# Designing a nanobody against Cas2

The starting design, a 120-residue nanobody, had no well-defined position on its target, the CRISPR-associated endoribonuclease Cas2. All complexes here were modeled, and the binding outcomes are predictions drawn from them rather than measurements. Residues are numbered sequentially along each chain, not by an antibody scheme.

Target sequence: MQTLVVYDIPSDKIRNRVAEACKDYGLDRIQWSAFLGELTHNRRGELALRLRRTLGREDGSIHIYPICDKDFGLRTEIGTLDPSRLARKGEGEGDTGEDPAAAGRA

Starting design: EVQLVESGGGLVQAGGSLRLSCAASGFTISDFNTYWYRQAPGKEREWVAAILISGLTLYADSVKGRFTISRDNSKNTVYLQMNSLKPEDTAVYYCNVVKFPDDKHKLEYWGQGTQVTVSS

Computed backbone of the complex, before any changes:
Amino acid sequence: MQTLVVYDIPSDKIRNRVAEACKDYGLDRIQWSAFLGELTHNRRGELALRLRRTLGREDGSIHIYPICDKDFGLRTEIGTLDPSRLARKGEGEGDTGEDPAAAGRA
Amino acid sequence: EVQLVESGGGLVQAGGSLRLSCAASGFTISDFNTYWYRQAPGKEREWVAAILISGLTLYADSVKGRFTISRDNSKNTVYLQMNSLKPEDTAVYYCNVVKFPDDKHKLEYWGQGTQVTVSS
Repeated sequence: MQTLVVYDIPSDKIRNRVAEACKDYGLDRIQWSAFLGELTHNRRGELALRLRRTLGREDGSIHIYPICDKDFGLRTEIGTLDPSRLARKGEGEGDTGEDPAAAGRA
Repeated sequence: EVQLVESGGGLVQAGGSLRLSCAASGFTISDFNTYWYRQAPGKEREWVAAILISGLTLYADSVKGRFTISRDNSKNTVYLQMNSLKPEDTAVYYCNVVKFPDDKHKLEYWGQGTQVTVSS
């Protein structure tokens, strides 16, 4: 089942360890503090335990959402870049923005 | 020079098939999550499909079972196989790649788009 992990963690060290745990379970980073991937019920439970230990007593929150395939297929993505304007030019635009959670704590 | 170039669009009858390509140059496409979007005139951009760095494939409900996204690392290219096409699939299709090198930075590129027209 698709699993979404989102978090807001002030400590850079702890936040990076949460990200590494998500990667170890095969999740892909889809936003600065969001990971997505397919996990079985048991693997999701294992990840939750690891994330609990990783966060420990540090400030922050971690949310884990299982999403069924039908509801995930209804996903909408909204961005500020107008794709029709990109038809004039195939040039890539690197976008270096700060994670709002990270920027608020630096 | 960094580029993403879509190709493979065209005019096709309803029920037909097309294969879109998103070819990368100047970077390794498998380092990025890859997304296909489409936009019909006067409408908002609609997400269609994704292939993530891990190889996980994702589809919008409107195309699931009809479209297949894939990646060929030897050709540095992502494909969208579109089967059982319907007139409502008519749009400009855009390829987008996104990488998050860390939790503070985002790298993103867009292609120019390729027109798909499905006649009834």

1. F100N+E108P ranked lower than the starting design and was dropped. It took an aromatic ring and a negative charge out of CDR3, but neither design docked reliably, so contacts could not explain the result.

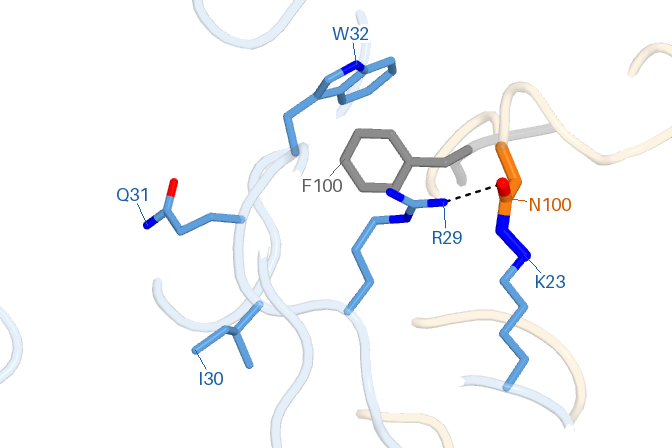
F100N with target Arg29, Ile30 and Trp32, showing the old side chain in gray, the new in orange and the target's residues in blue. Dashes in these pictures mark polar contacts in a single prediction; the text follows the consensus of the predictions, so the two can differ.

2. L52I+S54T+Y109F also ranked lower, leaving the start as the running best. These conservative replacements in CDR2 and CDR3 left the binder's position uncertain, with no contacts to interpret.

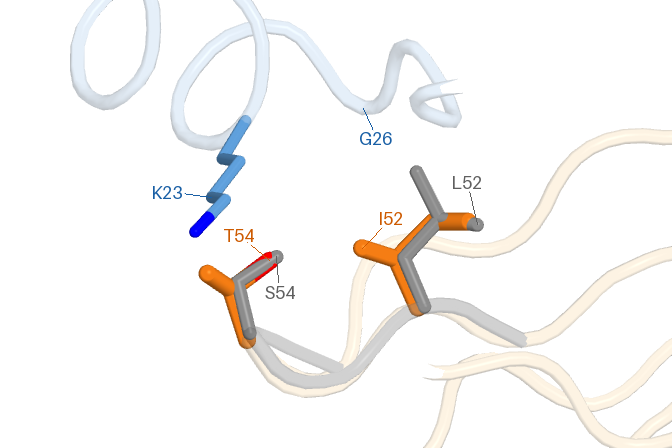
L52I+S54T with target Lys23 and Gly26, the old binder overlaid on the new pose.

3. F100Y+L107W ranked higher and became the running best. The binder now docked in a defined way. In CDR3, Tyr100 lay against the target from Arg29 to Trp32, its backbone hydrogen-bonding to Arg29, while Trp107 met target Glu98, Asp99 and Ala102. Either enlarged side chain could have helped settle the loop.

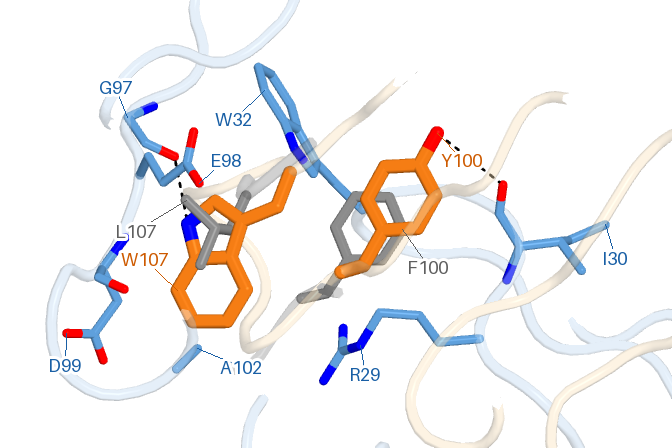
F100Y+L107W with target Arg29, Trp32, Glu98 and Asp99.

4. With K99V+D103G+Y109R, all in CDR3, the design ranked far lower and lost its defined placement. Binder Lys99 had held no lasting contact, but Asp103 had formed a salt bridge with target Arg15, and Tyr109 had rested on target Ala87 and Arg88. Removing an acid near one arginine and adding a positive charge near another may both have hurt.

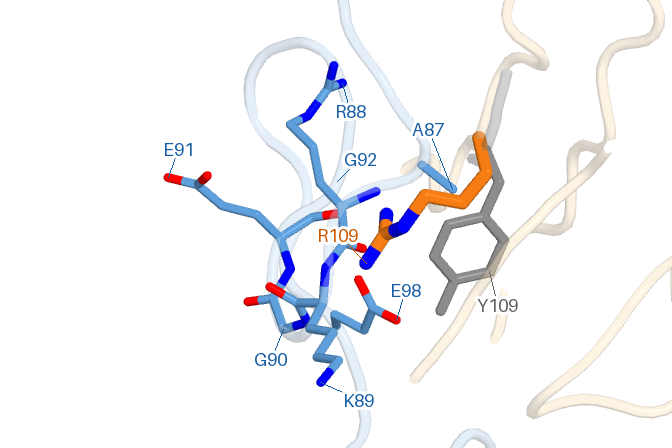
Y109R overlaid on the earlier pose, with target Ala87, Arg88 and Lys89.

5. L52N+D103E ranked far lower too, and docking became uncertain. Leu52 in CDR2 had leaned on target Asp28. Glutamate kept the charge at binder position 103, so its extra length, the loss of leucine's nonpolar surface, or both may have been responsible.

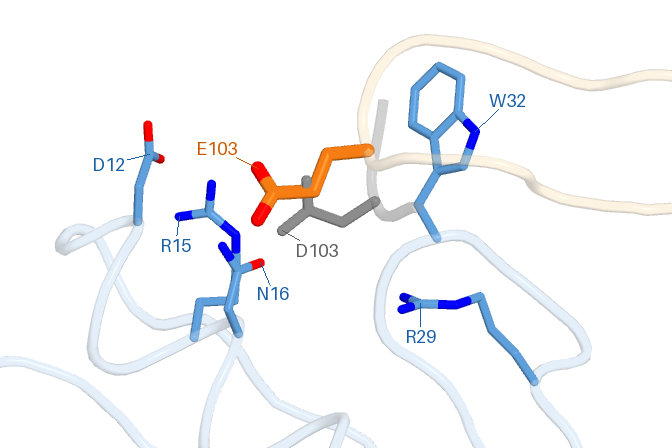
D103E overlaid on the earlier pose, with target Arg15 and Arg29.

6. I53E+K106R+E108V ranked higher and was carried forward. All three old side chains had only grazed the target. In a shifted pose, binder Arg106 lay against target Trp32 and Leu81, and Val108 against target Leu81, Asp82 and Pro83. Binder Val98 also reached Leu81, while Trp110 left it, and binder Asp61 and Trp110 lost backbone hydrogen bonds. The new nonpolar packing probably outweighed those losses and the like charges of binder Glu53 and nearby target Asp28.

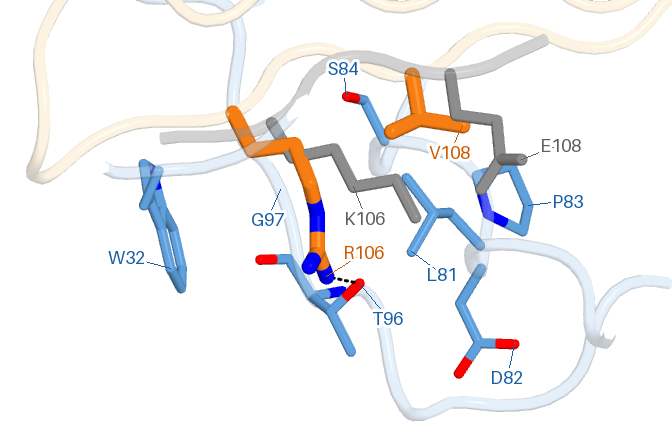
K106R+E108V with target Trp32, Leu81 and Pro83.

7. The mutant Y35N+L56N+L58D ranked far lower and could not be placed reliably. Tyr35 in CDR1 and Leu56 in CDR2 had been marginal contacts, whereas Leu58 had sat against target Phe72 and Arg75. Trading that nonpolar side chain for a short acid was a plausible cause.

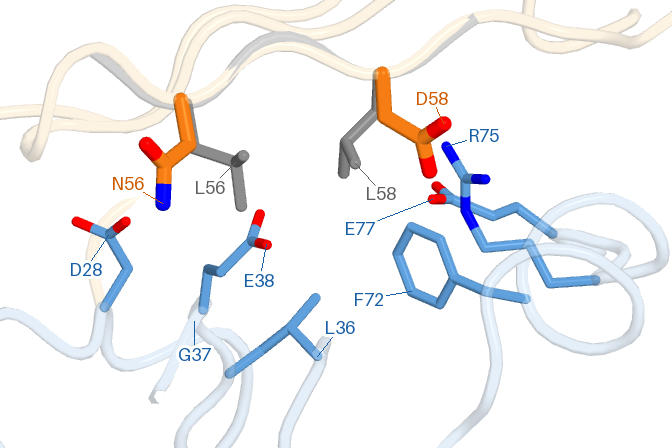
L56N+L58D overlaid on the earlier pose, with target Asp28, Phe72 and Arg75.

8. V98W+D102L likewise ranked far lower, with no settled pose. In CDR3, Val98 had fitted against target Leu81, where tryptophan may have been too bulky. Binder Asp102 had only brushed target Arg29 and Trp32, though its charge may have suited that basic neighborhood.

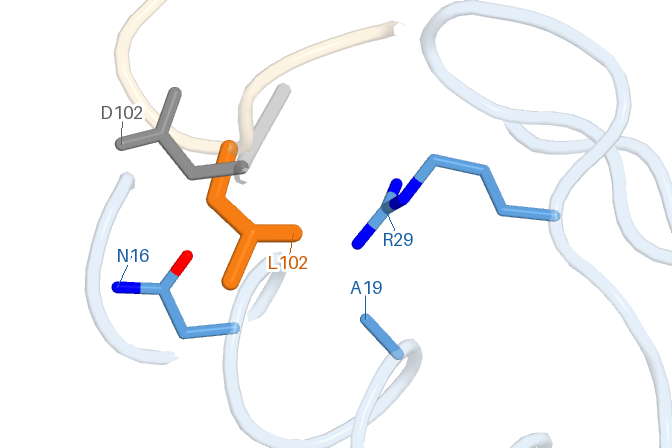
D102L with target Asn16, Ala19 and Arg29.

9. Y35K+K104R ranked higher and took over as the running best. Where binder Tyr35 had hardly reached target Glu77, Lys35 lay against it in a salt bridge. Binder Arg104, like the lysine before it, paired with target Asp12 near the like-charged Arg15, making position 35 the likelier contributor. Binder Tyr37 and Arg106 gained hydrogen bonds to target Glu77 and Ser84 respectively, and Tyr109 lost one to target Asp99.

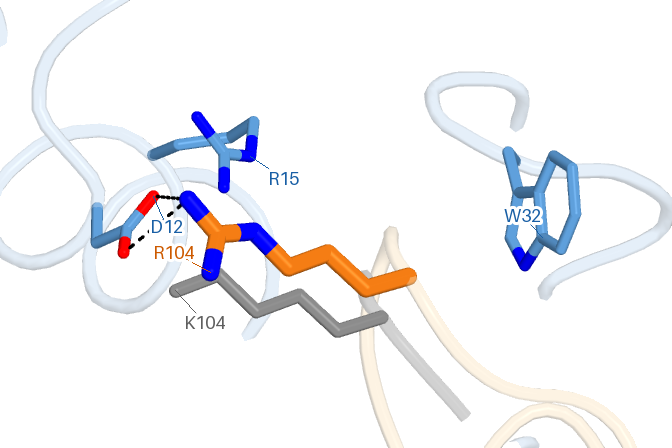
K104R with target Asp12, Arg15 and Trp32.

10. L56N+W107H ranked far lower and no longer docked clearly. Binder Leu56 had rested on target Gln2, and Trp107 by now only skimmed the target's C-terminal region. Both replacements reduced nonpolar surface, but such modest contacts did not explain so large a drop.

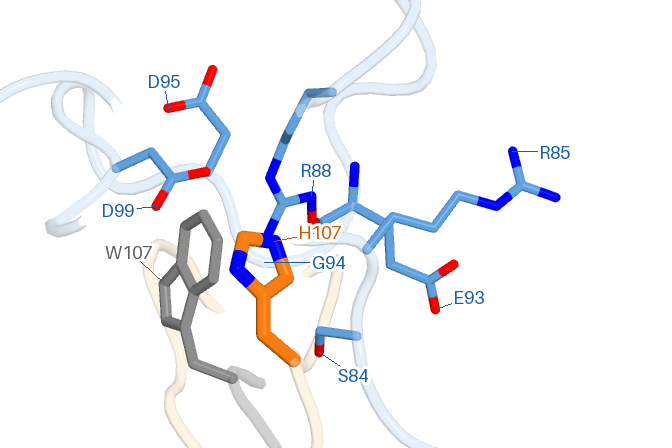
W107H overlaid on the earlier pose, with target Ser84, Gly94 and Asp99.

11. The CDR1 pair D31T+N33H ranked higher and was kept. Binder position 31 had no persistent contact before or after. His33 preserved the hydrogen bond that Asn33 had made to the backbone of target Arg29 and added packing against target Asp28. Its ring may thus have supplied more surface without sacrificing polar bonding.

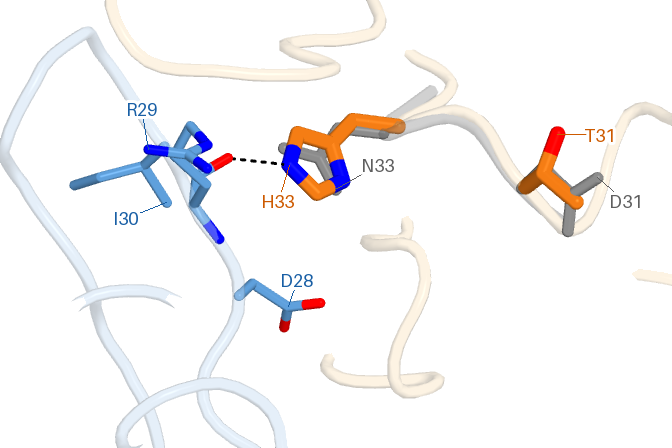
D31T+N33H with target Asp28, Arg29 and Ile30.

12. S54G+R104W+R106K ranked far lower, and its placement was unresolved. Glycine removed the Ser54 hydroxyl that had bonded to target Asp28, and tryptophan removed the charge paired with target Asp12. Lysine may also have covered target Leu81 less well than binder Arg106 had.

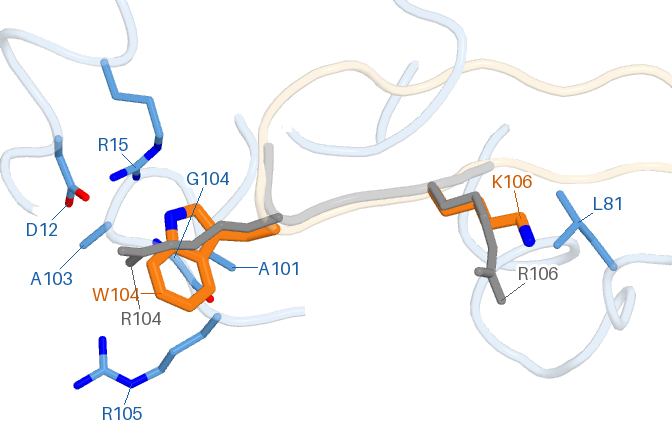
R104W+R106K overlaid on the earlier pose, with target Asp12, Arg15 and Leu81.

13. D103G+Y109F ranked far lower than the running best. Binder Asp103 had formed salt bridges with target Arg15 and Arg29 and hydrogen bonds with target Tyr7 and the Ser33 backbone. Glycine merely grazed Arg29 and Trp32, and losing this polar network probably dominated. As the pose shifted, binder position 109 moved from target Ala87 to Asp99 and Pro100, and binder His105 lost its backbone hydrogen bond to target Trp32.

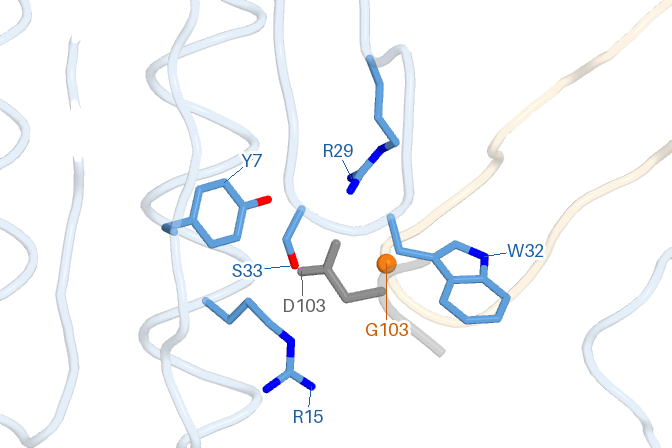
D103G with target Tyr7, Arg15, Arg29 and Ser33.

14. For S54Y+R106I, the ranking was again far lower. Binder Tyr54 spread over target Gly26 to Asp28 and kept its backbone hydrogen bond to Asp28, but not serine's side-chain bond. Binder Ile106 touched target Leu81 and Leu86. The added packing apparently failed to offset the lost bond and a shift that cost binder Asp103 its packing against target Tyr7.

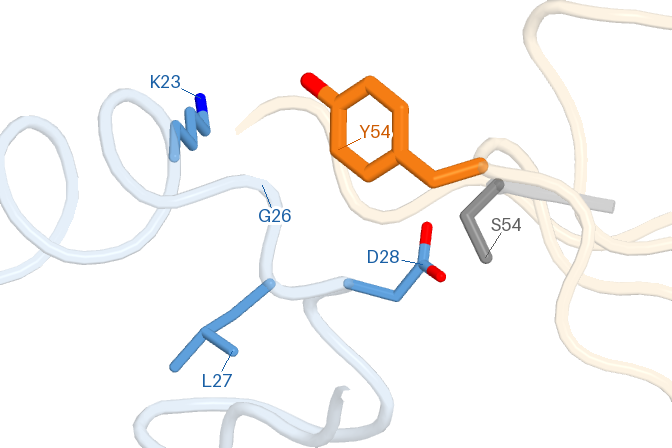
S54Y with target Gly26, Leu27 and Asp28.

15. S54N+L58Y ranked far lower. Binder Tyr58 met target Phe72 and Arg75 as leucine had, and Asn54 lay against target Asp28 but bonded only through its backbone. The binder shifted and gained contacts through His33 and Glu53. The missing serine hydroxyl or the added bulk may have mattered, though the contacts explained the size of the drop poorly.

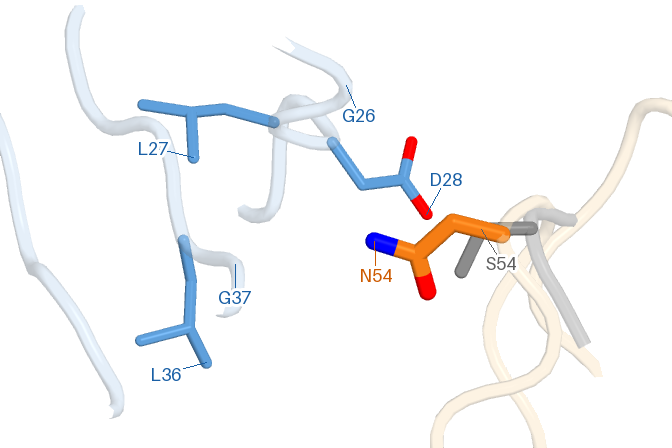
S54N with target Gly26, Asp28 and Leu36.

16. K35Y+E53I, which restored two starting residues, ranked far lower. Binder Ile53 removed the like charge beside target Asp28, but Tyr35 gave up the salt bridge to target Glu77. The pose moved, and framework residues Tyr37, Arg45 and Lys64 lost their contacts. This suggested that the salt bridge was worth more than relief of the repulsion.

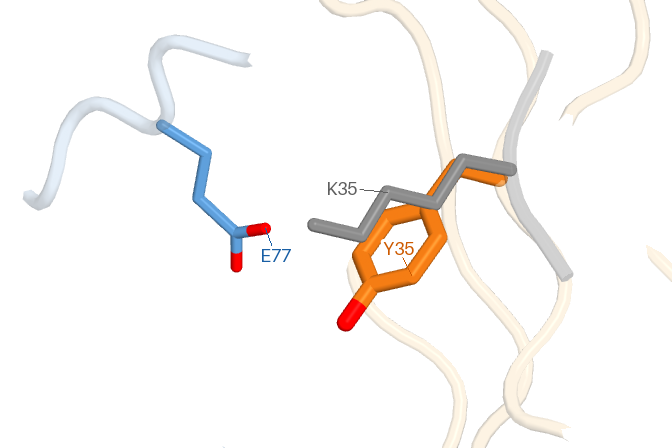
K35Y with target Glu77.

17. S54A+Y100E ranked far lower. Binder Ala54 retained only the backbone hydrogen bond to target Asp28, and Glu100 scarcely met the target stretch from Arg29 to Trp32 that tyrosine had covered. In the altered pose, binder Asp103 lost its hydrogen bond to target Tyr7, and Val98 left target Leu81. Both the serine hydroxyl and the aromatic ring may have helped hold the binder in place.

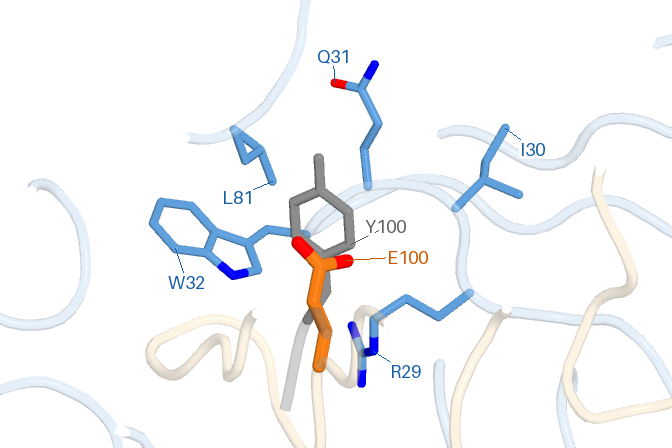
Y100E with target Arg29, Ile30, Gln31 and Trp32.

The best design overall was mutant 11, which ranked far higher than the start and had a confidently predicted interface. It carried D31T+N33H+Y35K+I53E+F100Y+K104R+K106R+L107W+E108V.

Final design: EVQLVESGGGLVQAGGSLRLSCAASGFTISTFHTKWYRQAPGKEREWVAAILESGLTLYADSVKGRFTISRDNSKNTVYLQMNSLKPEDTAVYYCNVVKYPDDRHRWVYWGQGTQVTVSS

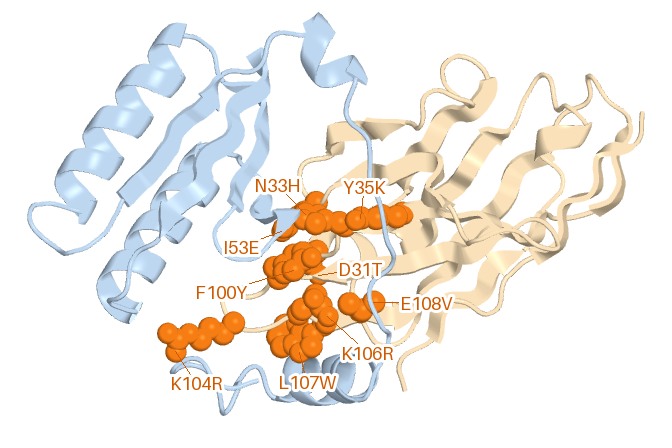
The final complex, with the target in pale blue, the binder in pale orange and side chains that differ from the start as orange spheres.

No replacement was tested alone, so the preferences at each position are inferences. In CDR3, the predictions favored tyrosine at 100 along target Arg29 to Trp32, a short acid at 103 between target Arg15 and Arg29, and a positive charge at 104 facing target Asp12. Around target Leu81, they favored compact nonpolar side chains at binder positions 98 and 108, alongside arginine at 106.

Elsewhere on the binder, they favored histidine at 33 and serine at 54 beside target Asp28, lysine at 35 opposite target Glu77, and leucines at 52 and 58. Framework residues Tyr37, Arg45 and Trp110 added packing against target Thr80. The predictions disfavored mutants that replaced binder Ser54 or Asp103, removed a salt bridge, put a bulky residue at 98 or made the CDR2 leucines polar.